The target is an HxlR family transcriptional regulator from Actinomycetes.

Target sequence, possibly a single domain: MDSDTDVPASAALASAGRLLVAGAAGPGCASRPVLEQVTTRWGMLIIAALIHGPHRFSRLRARVEGISQKMLSQHLKALVRANLVHREVEPTVPPQVTYSLTPLGESLSVPLTGLLSWFGAHTAELLAEPAAPGVGSAASPVAAAS

Starting antibody Fv, with heavy (HC) and light (LC) chains each numbered sequentially: VH: QVQLQQSRAELARPGASVKMSCKASGYDLIHYIIQWVKQRPGQALEWIGYIFPILGELKNNQKFKDKATLTADKSSSTAYMQLSSLTSDDSAVYYCARVFQEDDYWGQGTTLTVSS VL: DIVLTQSPAILSVTPGDSVSLSCRASQSVDIYLHWYQQRSHESPRLLITYYKRRASGIPSRFSGNGSGTDFTLNINSVETEDFGMYFCQQSYSTPSTFGGGTKLEIK

In silico complex, binder last:
Amino acid sequence: MDSDTDVPASAALASAGRLLVAGAAGPGCASRPVLEQVTTRWGMLIIAALIHGPHRFSRLRARVEGISQKMLSQHLKALVRANLVHREVEPTVPPQVTYSLTPLGESLSVPLTGLLSWFGAHTAELLAEPAAPGVGSAASPVAAAS
Amino acid sequence: QVQLQQSRAELARPGASVKMSCKASGYDLIHYIIQWVKQRPGQALEWIGYIFPILGELKNNQKFKDKATLTADKSSSTAYMQLSSLTSDDSAVYYCARVFQEDDYWGQGTTLTVSS
Amino acid sequence: DIVLTQSPAILSVTPGDSVSLSCRASQSVDIYLHWYQQRSHESPRLLITYYKRRASGIPSRFSGNGSGTDFTLNINSVETEDFGMYFCQQSYSTPSTFGGGTKLEIK
């Protein structure tokens, strides 16, 4: 998508868009539920937290601030079913469970953290109120977000 | 092939500052946590901290909070550590590392000598 | 800070011997215990991560076990390239800390 191939980059974006829409929006698309789970706030934050390494449930919940136990459990089940997260059980009393990224989950973490980074970098701009119509904008300065 | 290439050995006087580099090749540096450790001759490793560039996350050992500043530059795929207000206790080899689960990649180390 | 105490400080062995290196944490570090090898004048090298997971490319003669505060690195049938320093590290709490090391040397 770089400037050295402007026309092919523009065509590549359009082609990628048609591919994604056909795959994700198609009737009965098998990957659609995974896409929906991964693109939620919690799905993205769980994957991002596991970039730091394997976590017990309680440490993962602490790292994904604000998530309930029920919500974390539901998302982890979906991510395990999708082969994005590995659940390992230690045979102790009580059993000890650890969650980690699979190789597929690690590869997905790159575009997802890119998306999160974009929102972090543009938070002030995203939260700025549009300028009022009419005579000049009266102090809706874009604040730097980072 | 993933590699971390560190900058050359430094000789500095007390009170000065130095900035060391850790250049990543074979991957995009911003997607991984980069850790920094210190090792004085014949001694164990000391953890300085880490940077996770894509999320802007930093963690420092409190011992090094006013000593070491960690940064990264995406365009050059390079992580940096600046050491300030140098003393002889800062004479050591400094390593950068990318460690994720079962994989590790280490720079070759940068030796800093602080002498008057 | 969590203190990691390694023992013994020096372990003198003949190639072919099997050895165990100990790392004791001052408080539980759960699974967040890692082992490194460092040969003379070299960078550290990960051997075992998350107390029992062998790092990529590490021979099966290296293994780790333990729980919470007491961890062991095992080397079955020591080879000549295994001599050097061995460090444990915890990543359970900030700051991450290392043990003082065990020197594995030829008898």

Every structure here is computed, and every binding outcome is inferred from those models rather than measured.

The first step pairs HC F52A, at a CDR-H2 ring resting on target I51, with LC K52R, at a CDR-L2 lysine salt-bridged to target E88 and E90. Predicted affinity drops sharply relative to the starting design, which remains the baseline, the best design so far. The variant cannot be placed reliably on the target. Arginine keeps the charge, so the missing ring is the likelier cause, but neither swap is tested alone.

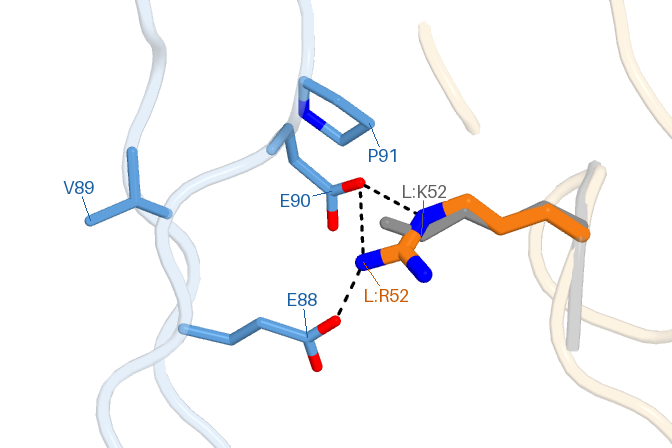
LC K52R near target E88 and E90, with the old side chain gray, the new one orange and target residues blue. Only one of the repeated predictions is pictured each time, with dashes for its possible hydrogen bonds; some don't hold up in repeat predictions, and the text doesn't count them.

Next comes LC Y32W in CDR-L1, where tyrosine hydrogen-bonds to the backbone of target P54 and lies against target R59. The modelled binder is about as sticky as before, and the baseline stays. Tryptophan contacts target P54, H55 and R59. Elsewhere, LC Y51 settles against target E90, while HC Y32 loses its hydrogen bond to target E106. Added packing may offset the lost hydrogen bonds.

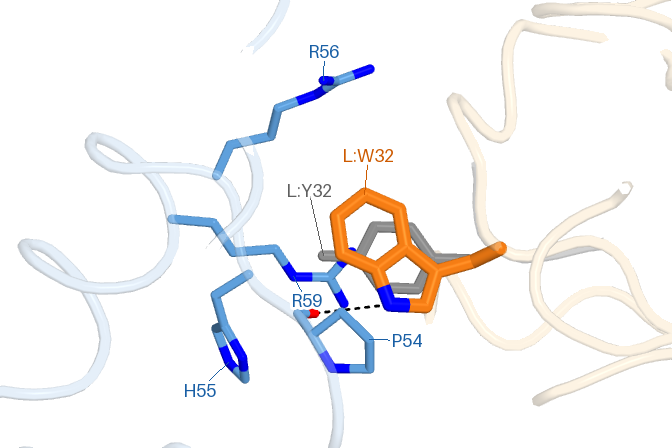
LC Y32W beside target P54, H55, R56 and R59.

HC Y50I replaces a CDR-H2 ring lying against target H52, while LC Y32F removes the hydroxyl from the tyrosine bonded to target P54. According to the model, the pair greatly decreases binding, and it is dropped. No dependable bound arrangement emerges. Losing the ring, the hydrogen bond or both could be responsible.

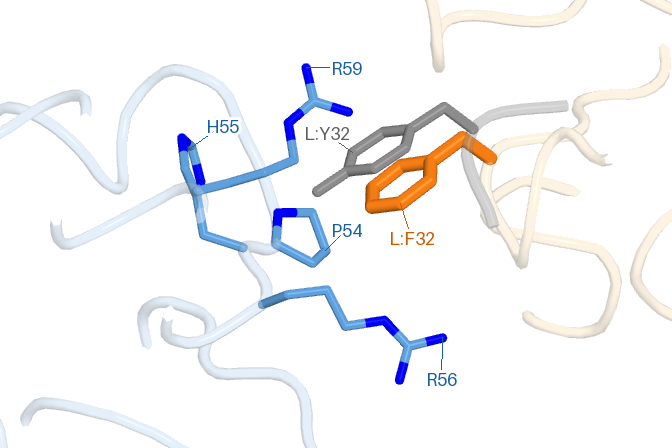
LC Y32F beside target P54, H55, R56 and R59.

In CDR-H1, HC H31W and HC Y32D alter a histidine touching target V110 and a tyrosine hydrogen-bonded to target E106. The change badly hurts predicted binding and is discarded, with the new contacts unresolved. Aspartate may repel target E106, and tryptophan may be too bulky, but their effects cannot be separated.

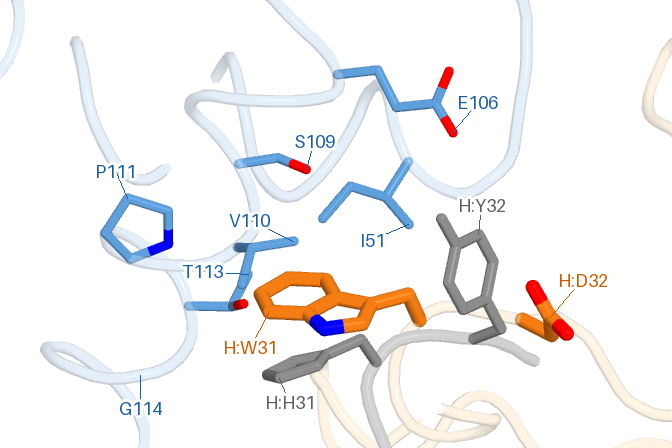
HC H31W and HC Y32D, laid onto the earlier design's pose, near target E106, V110 and T113.

LC D30N changes a CDR-L1 aspartate that lies against target R56 and forms a salt bridge with it. Versus the baseline, the variant is predicted to bind far worse, so aspartate stays. The complex becomes uncertain. Because asparagine is similar in size but neutral, the negative charge is probably what matters.

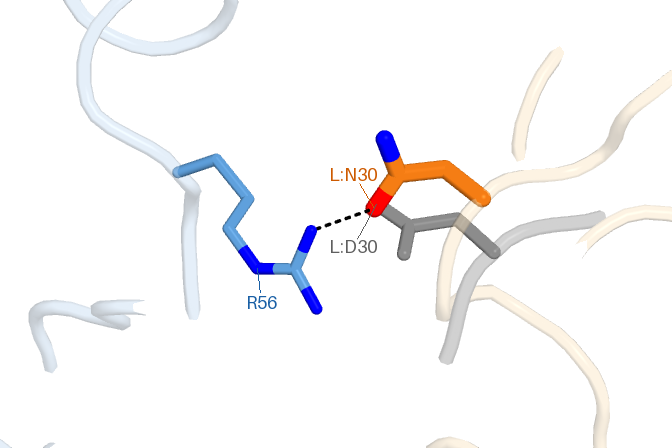
LC D30N beside target R56.

LC D30R puts a positive charge on that same partner of target R56. In this binder, the swap severely impairs computed binding and is rejected. No clear binding mode remains. Arginine would face another arginine, and both replacements fit a need for an acid here.

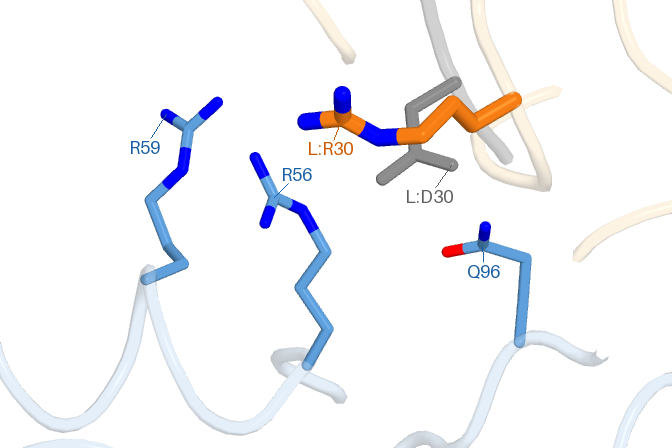
LC D30R near target R56, R59 and Q96.

The next step, HC Q101L, changes a CDR-H3 glutamine that only grazes target P54, S100 and L101. Predicted affinity is roughly maintained, and the baseline keeps glutamine. Leucine rests on target P54, but this nonpolar contact apparently brings little net benefit.

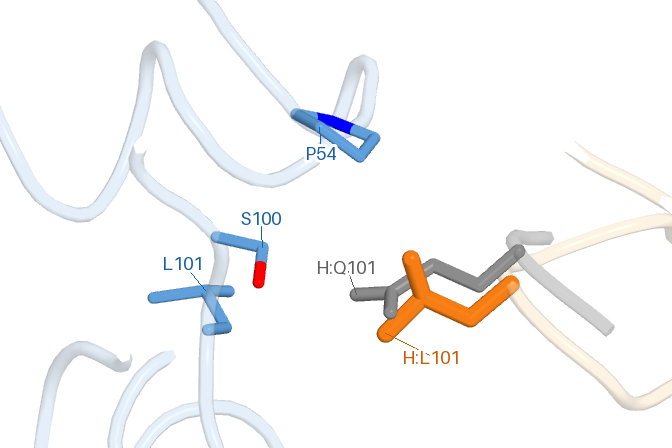
HC Q101L near target P54, S100 and L101.

HC E57N replaces a CDR-H2 glutamate hydrogen-bonded to target H52. It renders the modelled binder far less sticky and is not kept. The model gives no trustworthy contacts. Asparagine is both shorter and uncharged, and it may be a poorer partner for the histidine than a carboxylate is.

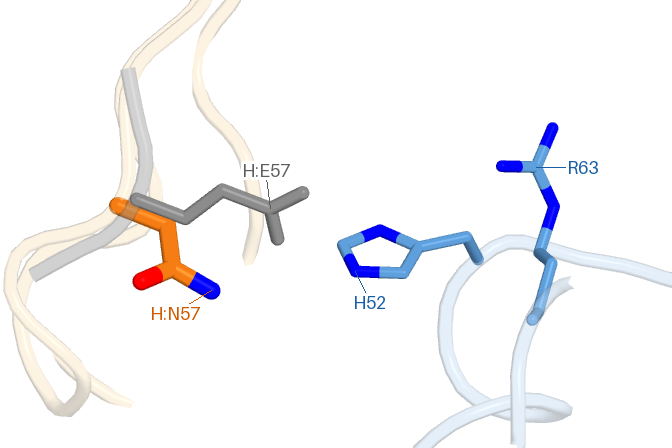
HC E57N near target H52 and R63.

Also in CDR-H2, HC L55V shortens a leucine that leans on target T113. According to the model, binding decreases steeply, so leucine stays. With no reliable structure, contacts cannot explain so large a loss. Valine branches closer to the backbone and may fail to reach the target helix, or may disturb the loop.

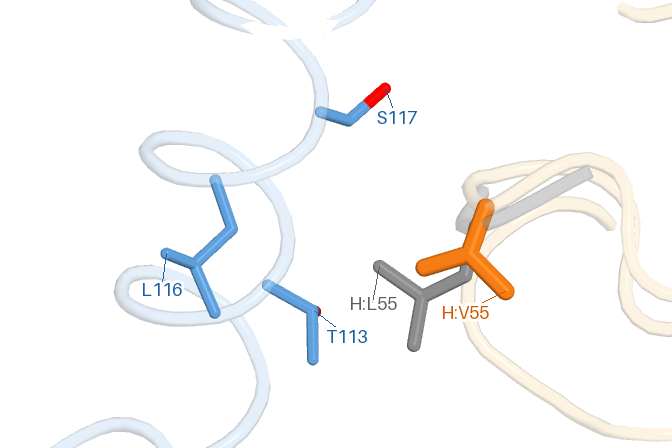
HC L55V near target T113, L116 and S117.

LC Y32N removes the ring that meets target P54 and R59, while LC S91F enlarges a CDR-L3 serine that just brushes target R59. The change hurts predicted binding and is set aside. Neither new residue holds a consistent target contact, and HC Y32 loses its hydrogen bond to target E106. The added ring seemingly cannot stand in for the one removed, though either swap could contribute.

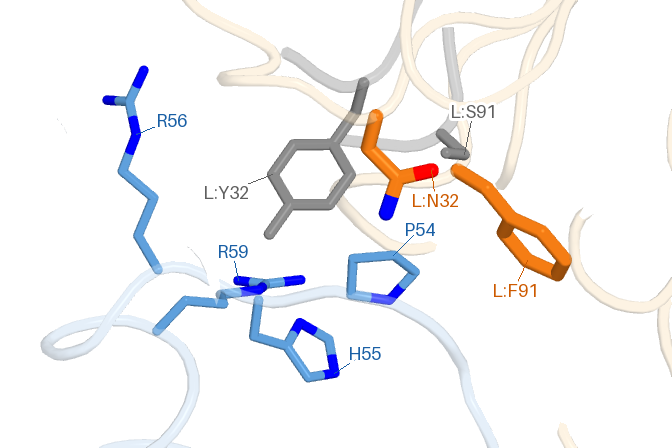
LC Y32N and LC S91F near target P54, H55, R56 and R59.

HC H31D revisits the histidine resting on target V110. Against the baseline, it is expected to bind much worse, and it is dropped. Its placement on the target is uncertain. A carboxylate is costly to strip of water and probably suits this nonpolar neighbor poorly.

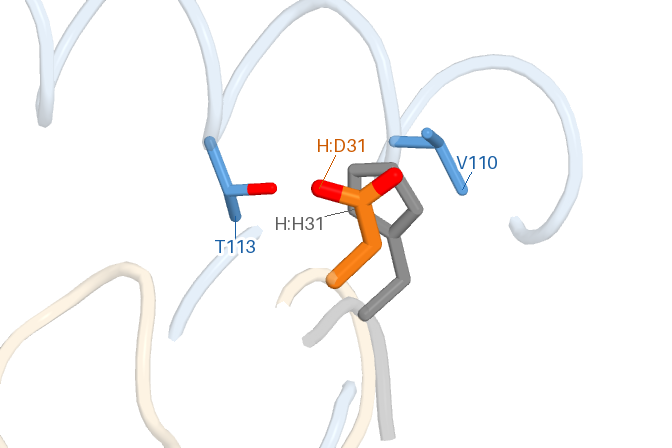
HC H31D near target V110 and T113.

HC H31V offers target V110 a small nonpolar side chain in place of that histidine. The swap strongly impairs modelled binding, so histidine remains. Again no convincing complex forms. Hydrophobicity alone appears insufficient, and the position may depend on histidine's particular shape and polarity.

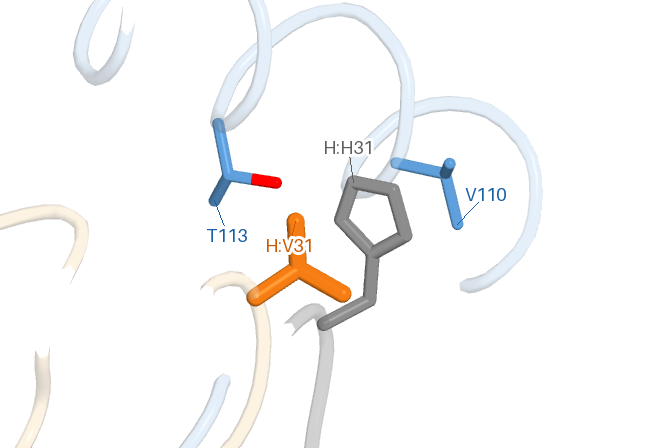
HC H31V near target V110 and T113.

The following step combines HC D28N, at a CDR-H1 position with no lasting target contact, and LC I31F, at a CDR-L1 position that skims target R56 and T98. Predicted affinity increases, and both swaps enter the baseline. LC F31 packs against target P54, R56 and T98, while HC N28 still has no stable partner. LC Y32 gains a hydrogen bond to target H55, and HC Y32 loses its bond to target E106. The larger ring plausibly fills spare room, although neither swap can be credited alone.

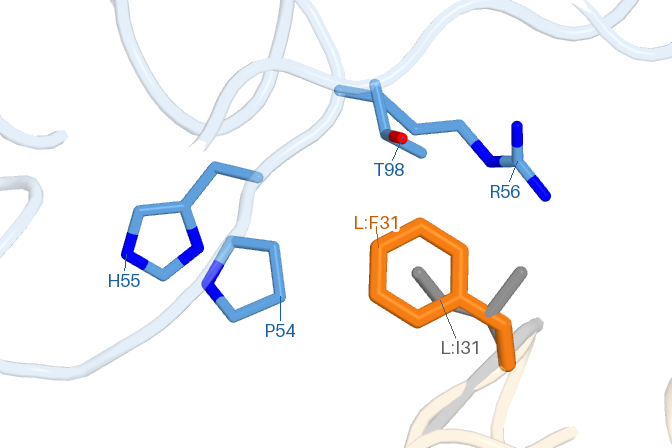
LC I31F near target P54, H55, R56 and T98.

On this baseline, HC Y32K replaces a tyrosine now only in glancing contact with target E106 and V110. It makes the modelled binder stickier and is carried forward. Lysine forms a salt bridge with target E106, likely turning a marginal contact into a useful charge pair. That reading also fits the earlier loss with the pair containing HC Y32D.

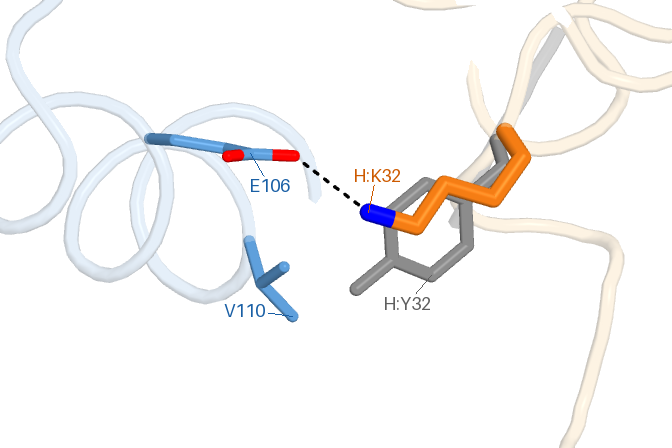
HC Y32K near target E106 and V110.

HC E57D shortens the glutamate hydrogen-bonded to target H52 while keeping its charge. According to the model, binding is essentially unaffected, and glutamate stays. Aspartate makes the same hydrogen bond. Set beside HC E57N, tried on an earlier baseline, this suggests that the carboxylate matters more than its reach.

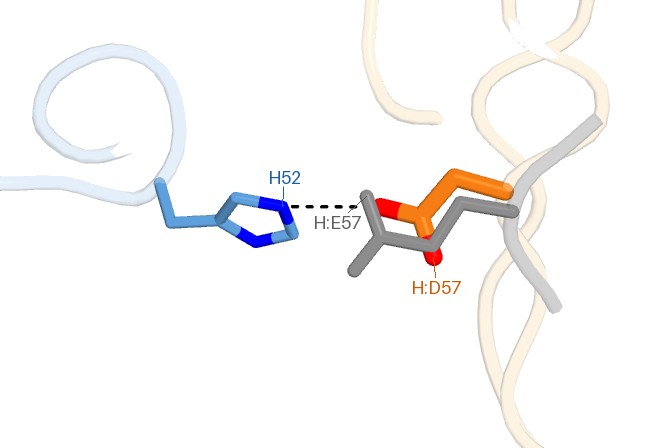
HC E57D beside target H52.

HC I33V trims a CDR-H1 isoleucine nestled against target I51 and H52, and LC Y51K replaces a CDR-L2 tyrosine hydrogen-bonded to target E90. The change is about neutral for predicted binding and is not adopted. Valine scarcely reaches its old partners, lysine forms a salt bridge with target E90, and LC Y32 loses its bond to the target P54 backbone. Gains and losses may cancel, or each may be small.

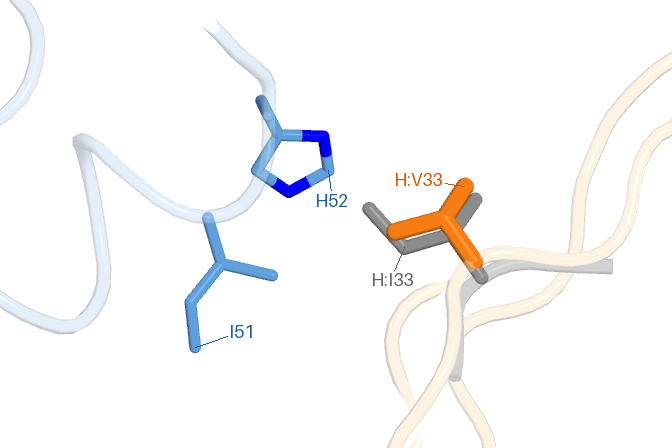
HC I33V beside target I51 and H52.

HC F52S takes away the ring on target I51, while LC R53Y replaces a CDR-L2 arginine salt-bridged to target E88. Versus the baseline, the pair is predicted to bind far worse, and it is discarded. The model cannot settle on a bound structure. Either loss could matter, and although both steps removing HC F52 fare badly, neither isolates it.

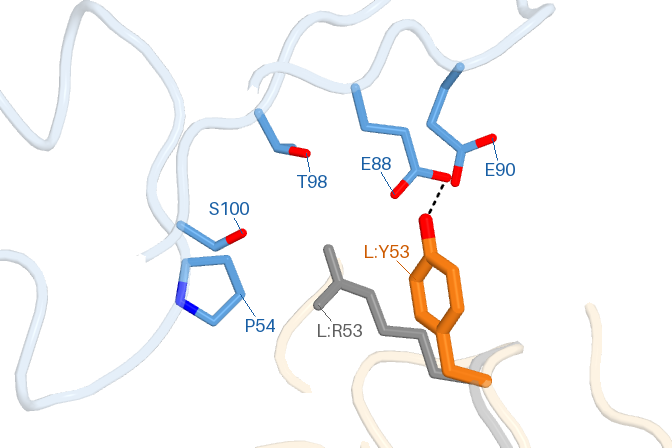
LC R53Y near target P54, E88, E90, T98 and S100.

The best design overall carries HC D28N, HC Y32K and LC I31F. It is predicted to bind far better than the start, with moderate confidence in its modelled interface.

Final sequence: VH: QVQLQQSRAELARPGASVKMSCKASGYNLIHKIIQWVKQRPGQALEWIGYIFPILGELKNNQKFKDKATLTADKSSSTAYMQLSSLTSDDSAVYYCARVFQEDDYWGQGTTLTVSS VL: DIVLTQSPAILSVTPGDSVSLSCRASQSVDFYLHWYQQRSHESPRLLITYYKRRASGIPSRFSGNGSGTDFTLNINSVETEDFGMYFCQQSYSTPSTFGGGTKLEIK

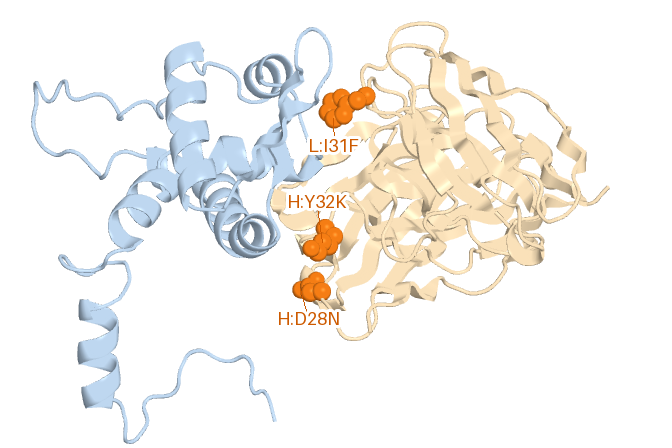
The whole final complex, with the target pale blue, the binder pale orange and the side chains that differ from the start as orange spheres.

Against this target, the predictions favor complementary charges. The clearest cases are an acid at LC 30 for target R56, lysine at HC 32 for target E106, and either acid at HC 57 for target H52. LC K52 and LC R53 face the acidic strand bearing target E88 and E90, though neither is tested alone.

They also favor close packing. HC H31, I33, Y50, F52, I54, L55 and F100 cover the target helices around I51, H52 and E106 to S117, with single swaps supporting histidine at HC 31 and leucine at HC 55. The rings of LC F31, Y32, Y50 and Y92 cover the target from P54 to R59, and tryptophan is tolerated at LC 32.

The models argue against neutralizing either key acid, reversing the charge at LC 30, or shrinking HC H31 or HC L55. Paired swaps suggest, less firmly, keeping the rings at HC 50, HC 52 and LC 32 and avoiding an acid at HC 32. Both predicted gains come in steps that give a weakly engaged position a side chain suited to the nearby target surface.